User: The target is a bacterial DUF1937 domain-containing protein.

Target sequence: MKKIYLAIPYTHEDASVREFRFELANQVTAKLINEGNIVYSPISSSHPLVKYGLPGHWDYWKEFDEFFIGVCDELHVVKADGWKQSTGVQAEIKIAETLGKPVIFIDVLDGDMVGV

Starting nanobody, numbered sequentially along the chain: QVQLQESGGGLVQAGGSLRLSCAASGRTFREILFGWYRQAPGKERELVATIMPDGGPTYADSVRGRFTIARDNAKNTVYLQMNSLNPEDTAVYYCNANLFVSGLYRLYVYWGQGTQVTVSS

Computed backbone of the complex, before any changes:
Amino acid sequence: MKKIYLAIPYTHEDASVREFRFELANQVTAKLINEGNIVYSPISSSHPLVKYGLPGHWDYWKEFDEFFIGVCDELHVVKADGWKQSTGVQAEIKIAETLGKPVIFIDVLDGDMVGV
Amino acid sequence: QVQLQESGGGLVQAGGSLRLSCAASGRTFREILFGWYRQAPGKERELVATIMPDGGPTYADSVRGRFTIARDNAKNTVYLQMNSLNPEDTAVYYCNANLFVSGLYRLYVYWGQGTQVTVSS
């Protein structure tokens, strides 16, 4: 049993992309929990709260990320498109590296394109 | 290889019912997380319902109590039963499949081509 912090790039101009990424985070989180892990997914917890007017920028959420990465064993990153350019994901990786915690990647592939 | 094909769309009067089907090919049907999404004209695609391999379904608030998602592992098919339809349900409905392969630590994403649902007054 591991304590996993699950990161995914979220910010996008198109709300449908943000909704899809929220759903991907939920599905991966649920699967990992069913496999016997403790999982914290910041996007799963924060996306439903956006409608209440909370800021979306990194500086506002920095202390939340530092706290939750600190209590987890590993950072796992879903490599949805734009993850390298995501301010949030890159900051989370830097926090995990500073704390000496493994960073593990989940590749995201278009199943139709790769024929699986 | 997973492939998705939706069917069951059509024209229906308000208050009516339709049942959408998403036929999935591939050996991993029982492991796949399925969802139904819809996109109305001039609007963004939105989540309608999801179903886990072993878990219960989830529903968007706008369809709660009216729509039911189900899966039939013997037929490799996911269904969306849509009751009490209203014109706001008019959209192209897409089947979505997500397969997280833990041994490879990979997430494969699939989309169907969509089926039109039109609800008239």

Model: All structures and binding effects here come from computational prediction, not from measurement.

User: What does L104E do in the binder's CDR3?

Model: It is predicted to boost binding. Neither leucine nor glutamate keeps a stable contact with the target here, so any benefit is probably indirect. Elsewhere, binder E31 gains a salt bridge to target K31 and a backbone hydrogen bond to Q27, while binder E44 no longer lies near the like-charged target D14. This variant becomes the incumbent.

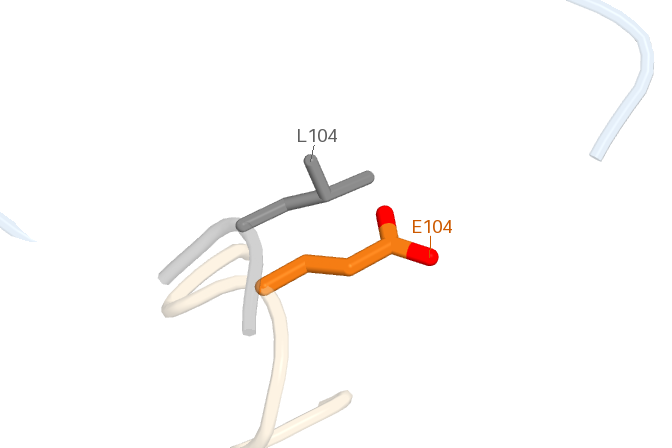
L104E, with no target residue near enough to draw; close-ups show old side chains in gray, new ones in orange and target residues in blue. Dashes in these pictures mark polar contacts in a single prediction; some don't hold up in repeat predictions, and the text doesn't count them.

User: And Y105G+Y110E, both in CDR3?

Model: The pair is predicted to diminish binding. Binder Y105 lies against target L32, H76, I104 and I106 and hydrogen-bonds to H76, whereas glycine only grazes the target. Binder Y110 touches target G111 and V116, and glutamate holds neither. Losing either ring could be responsible. The incumbent stays.

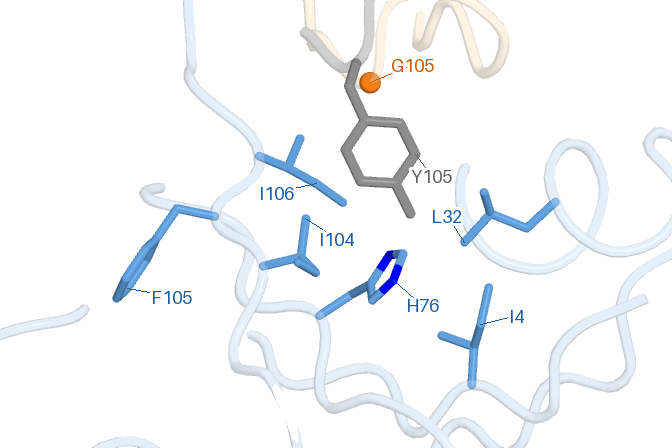
Y105G beside target L32, H76, I104 and I106.

User: What about S102A+R106K in the same loop?

Model: Together they are predicted to boost binding. Alanine gives up serine's hydrogen bond to target E35 and its contact with K31, but rests against E35. Lysine keeps arginine's contact with target L109 and adds a salt bridge to D107. The binder's F100 backbone also gains a hydrogen bond to target K31. The new charge pair may help, though the replacements cannot be credited separately. Both join L104E in the incumbent.

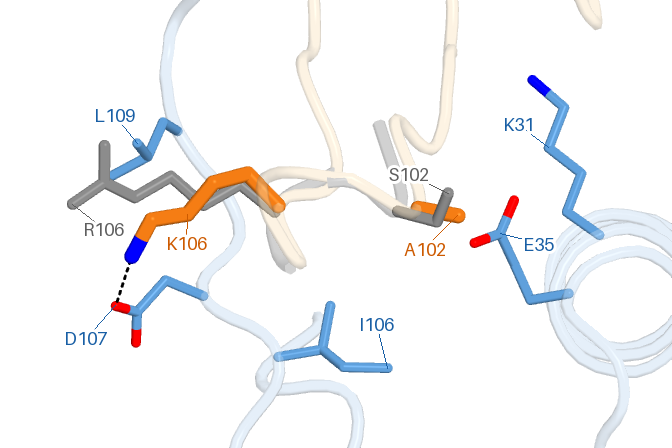
S102A and R106K with target K31, E35, D107 and L109.

User: How does Y108D fare in CDR3?

Model: The prediction is diminished binding. The binder's tyrosine covers target L109, V114 and V116, while the short, charged aspartate just brushes L109 and is a poor match for such nonpolar neighbours. The bridge from binder K106 to target D107 also disappears, as do binder Q1's contacts with the target's C-terminus. The incumbent keeps Y108.

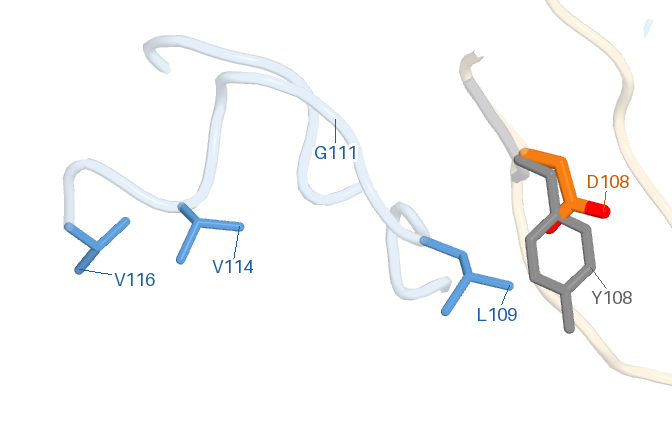
Y108D near target L109, G111, V114 and V116.

User: What happens with L99M+V109T, also in CDR3?

Model: This variant is predicted to diminish binding. Binder position 99 is marginal with either side chain: leucine skims target Q27 and K31, methionine only Q27. T109 keeps valine's backbone hydrogen bonds to target L109 and G111 and adds one to the L109 backbone. Binder N98 loses its backbone bond to target Q27, which may matter, but the contacts give no clear cause. Neither replacement is kept.

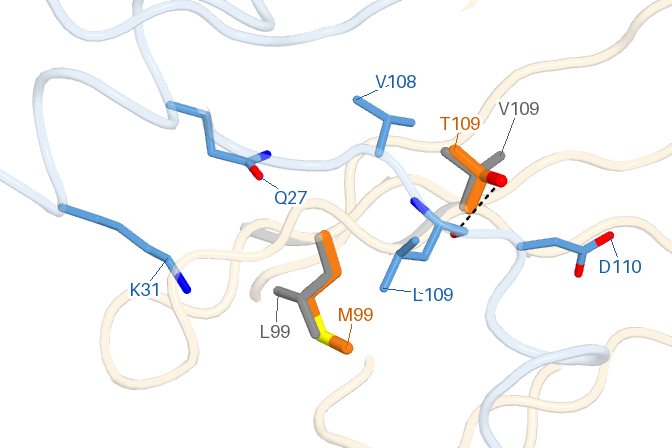
L99M and V109T with target Q27, K31, V108, L109 and D110.

User: And P57T, over in CDR2?

Model: Predicted binding is essentially unchanged. Neither proline nor threonine makes lasting contact with the target. Binder Q1 loses touch with target G115 and V116, which suggests those contacts count for little. The incumbent remains.

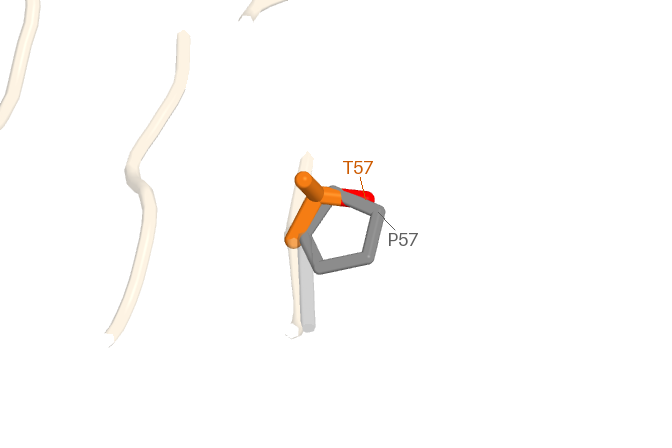
P57T, with no target residue close enough to appear.

User: What does V109T do alone?

Model: It leaves predicted binding about level. Threonine makes the same backbone hydrogen bonds to target L109 and G111 as valine, and bonds of this kind can be kept by a similarly branched side chain. The earlier decline therefore seems to come from L99M or from the combination. The incumbent retains valine.

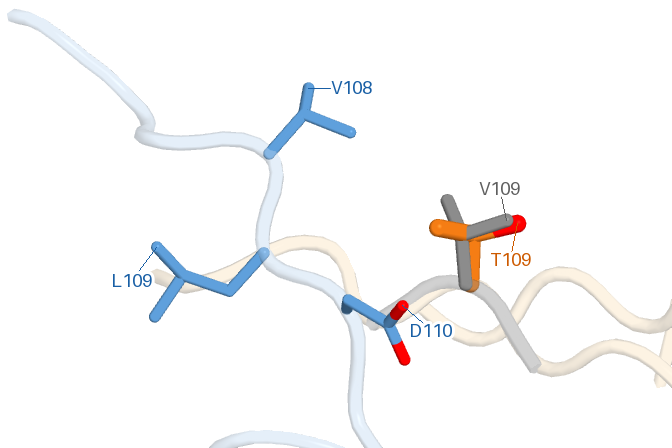
V109T alongside target V108, L109 and D110.

User: What about F100P in CDR3?

Model: It is predicted to diminish binding sharply, and no reliable bound arrangement emerges. In the incumbent, binder F100 nestles among target V28, K31, L32 and I106, between a helix and a strand, while its backbone hydrogen-bonds to Q27 and K31. Proline lacks both the aromatic ring and a backbone NH, and it restricts the loop's shape. Any of these could contribute, though there are no new contacts to check. F100 stays.

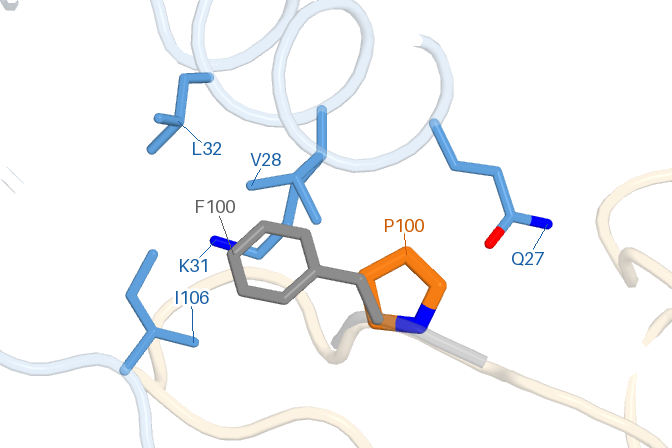
F100P with target Q27, V28, K31, L32 and I106.

User: And F100W?

Model: Tryptophan is predicted to diminish binding too, though less severely. It still reaches target K31, L32 and I106, and it hydrogen-bonds to E35, but the V28 contact and the backbone bonds to Q27 and K31 are gone. Binder E31 also loses its salt bridge, and binder L33 leaves target F20 and E23. The larger ring apparently sits differently and shifts the nanobody. The incumbent holds.

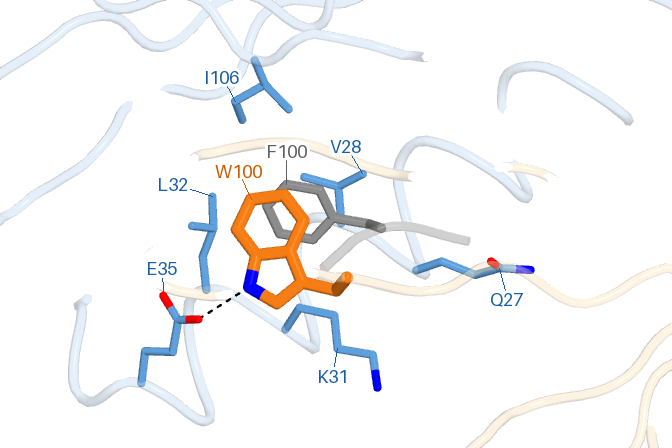
F100W among target Q27, V28, K31, L32, E35 and I106.

User: How does Y59K+Y110F, in CDR2 and CDR3, compare?

Model: Diminished binding is the prediction. Binder Y59 only grazes target S16, and lysine finds no consistent partner. F110 still meets target G111 but loses V116, including the hydrogen bond that tyrosine's hydroxyl makes to its backbone. That is a possible cause, but the effect of Y59K cannot be separated out. Both tyrosines remain.

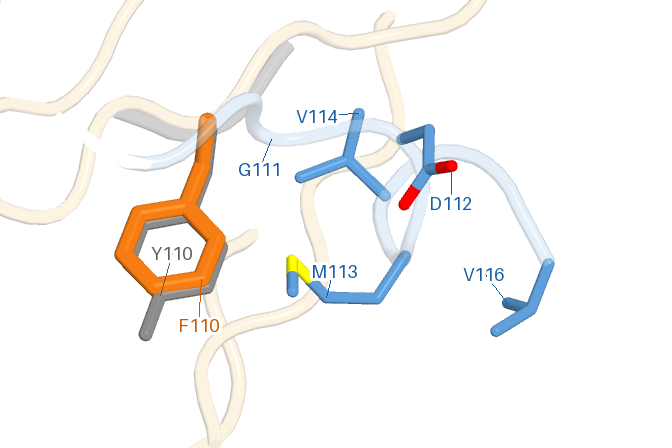
Y110F near target G111, D112, V114 and V116.

User: What about N98E+F100L in CDR3?

Model: These are predicted to diminish binding greatly. E98 still touches target F20 but lacks asparagine's backbone bond to Q27. L100 contacts target Q27, V28 and K31, yet misses L32 and I106 and loses phenylalanine's backbone bonds. Binder L33 also leaves target E23 and L24, and binder E46 comes near the like-charged target D14. The interface seems to shift broadly, and either replacement could drive that. Neither is carried forward.

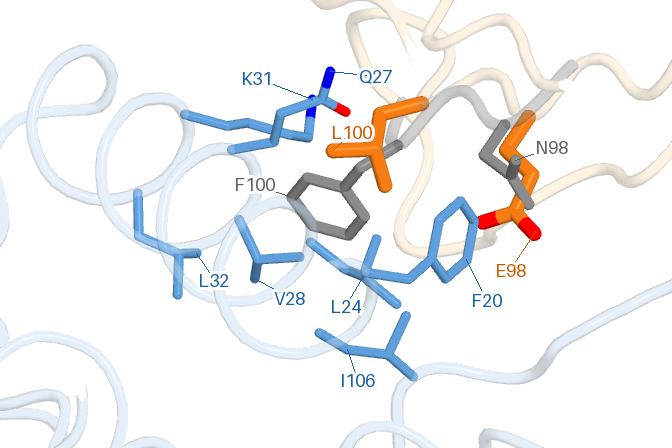
N98E and F100L with target F20, Q27, V28, K31, L32 and I106.

User: And Y108F?

Model: It makes no appreciable difference to predicted binding. Phenylalanine stays against target L109 while letting go of V114 and V116. Taken with Y108D, this suggests that an uncharged ring against L109 matters more than the hydroxyl or the reach to the target's tail. The incumbent is unchanged.

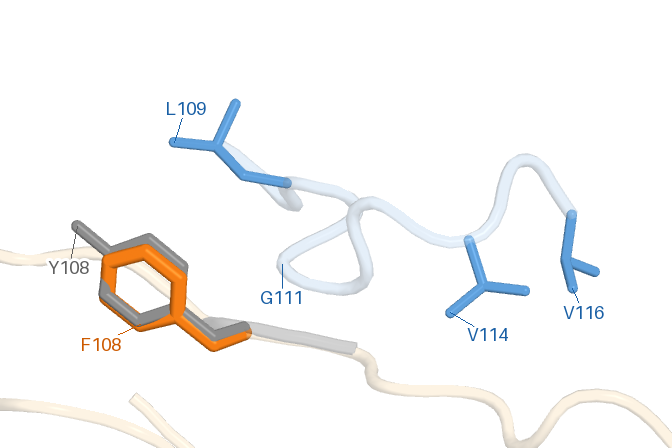
Y108F beside target L109, G111, V114 and V116.

User: What does M52A do in CDR2?

Model: The replacement is predicted to boost binding. The binder's methionine presses against target E23, whereas alanine hardly reaches it. Elsewhere, binder Y108 regains contact with target G111. Removing a bulky nonpolar side chain from beside a carboxylate may ease crowding or leave the charge better hydrated, though the contacts do not establish this. M52A enters the incumbent.

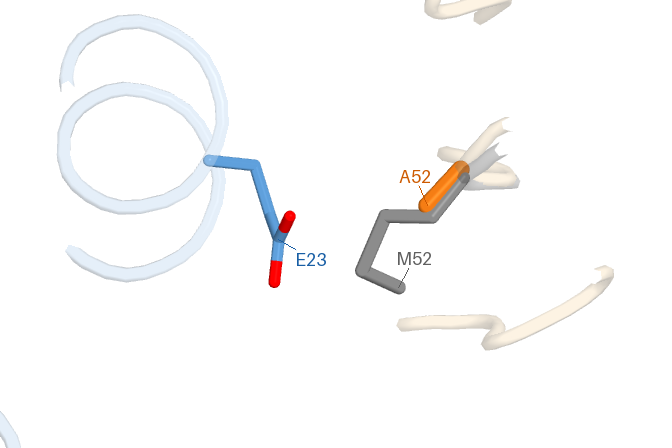
M52A next to target E23.

User: What about F100L by itself?

Model: A large loss of binding is predicted. Leucine touches only target K31, giving up V28, L32, I106 and the backbone bonds. Binder L33 moves from target F20, E23 and L24 to Q27, and binder E44 is again near target D14. F100L could thus account for much of the decline seen with N98E. Being hydrophobic appears insufficient here, and phenylalanine's size and flat shape probably matter. The incumbent keeps it.

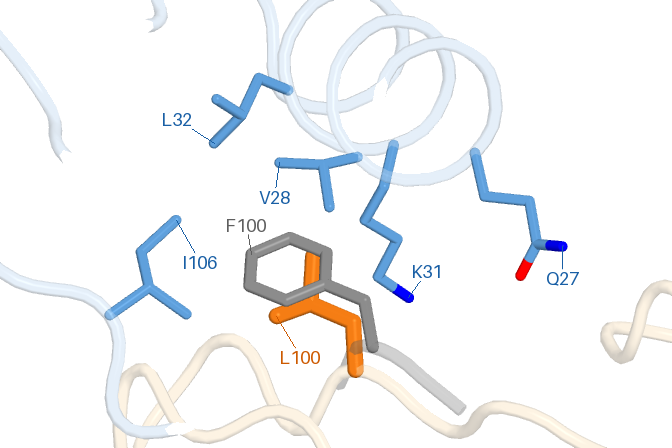
F100L with target Q27, V28, K31, L32 and I106.

User: How about E31L+L107W, in CDR1 and CDR3?

Model: This pair is predicted to diminish binding substantially. Leucine at binder position 31 cannot form glutamate's salt bridge to target K31 and only skims Q27. W107 keeps the original leucine's contacts with target L24 and V108 and its backbone bonds to D107 and L109, and it adds V28. Binder N98 loses its backbone bond to target Q27. The missing charge pair, crowding by tryptophan, or both could be responsible. The incumbent stands.

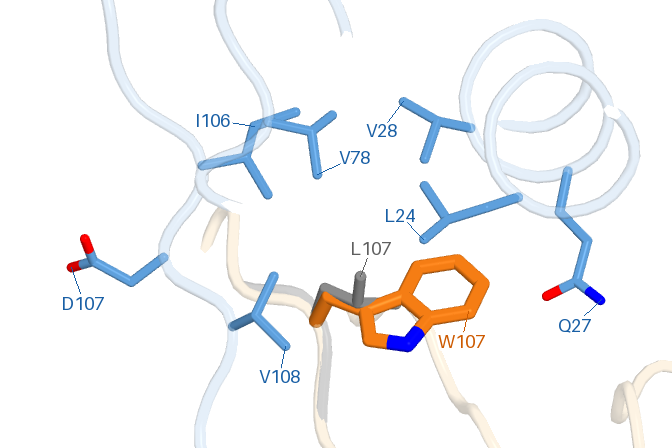
L107W among target L24, V28, D107 and V108.

User: And E31Y?

Model: It is predicted to diminish binding, though less than that pair. Tyrosine also forfeits the salt bridge to target K31 and makes only glancing contact with Q27. With no other contact changing, the charge pair looks useful. L107W may have added to the previous loss, but the different residues at position 31 leave that uncertain. E31 stays.

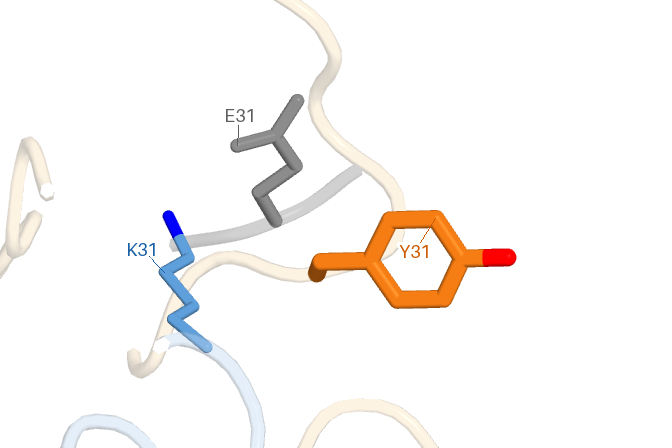
E31Y near target K31.

User: Which design is best overall, and what does this target want from a binder?

Model: The best is the incumbent carrying M52A+S102A+L104E+R106K. It is predicted to boost binding greatly over the start, with a confidently modelled interface.

Final sequence: QVQLQESGGGLVQAGGSLRLSCAASGRTFREILFGWYRQAPGKERELVATIAPDGGPTYADSVRGRFTIARDNAKNTVYLQMNSLNPEDTAVYYCNANLFVAGEYKLYVYWGQGTQVTVSS

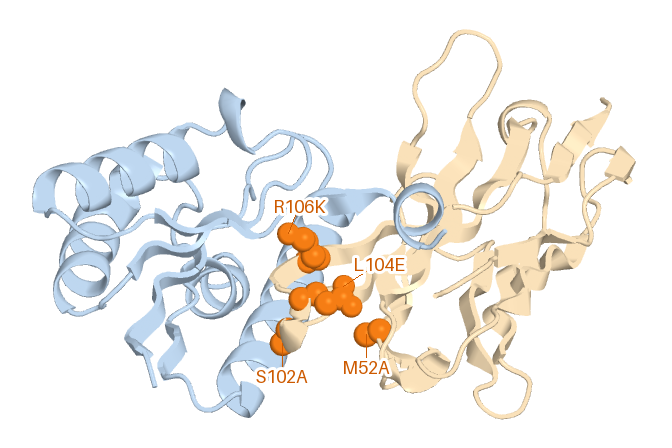
The final complex, with the target in pale blue, the binder in pale orange and side chains that differ from the start as orange spheres.

The predictions favor an interface carried mainly by CDR3. The clearest preference is for binder F100 among target V28, K31, L32 and I106, where proline, leucine and tryptophan all fare worse. Binder L107 and V109 pair through their backbones with target D107, L109 and G111, and threonine is tolerated at binder position 109. Binder position 108 suits an aromatic ring against target L109, either tyrosine or phenylalanine. Binder Y105, against target L32, H76, I104 and I106, also looks worth keeping, as do N98, L107 and Y110, although each is replaced only in a paired variant.

Around this core, the predictions favor glutamate at binder position 31 opposite target K31, a small side chain at 52 beside target E23, and glutamate over leucine at 104, away from the target. Binder A102 and K106 are favored as a pair, with the lysine reaching target D107. They disfavor reshaping F100, putting aspartate at binder position 108 and giving up the binder's E31 salt bridge.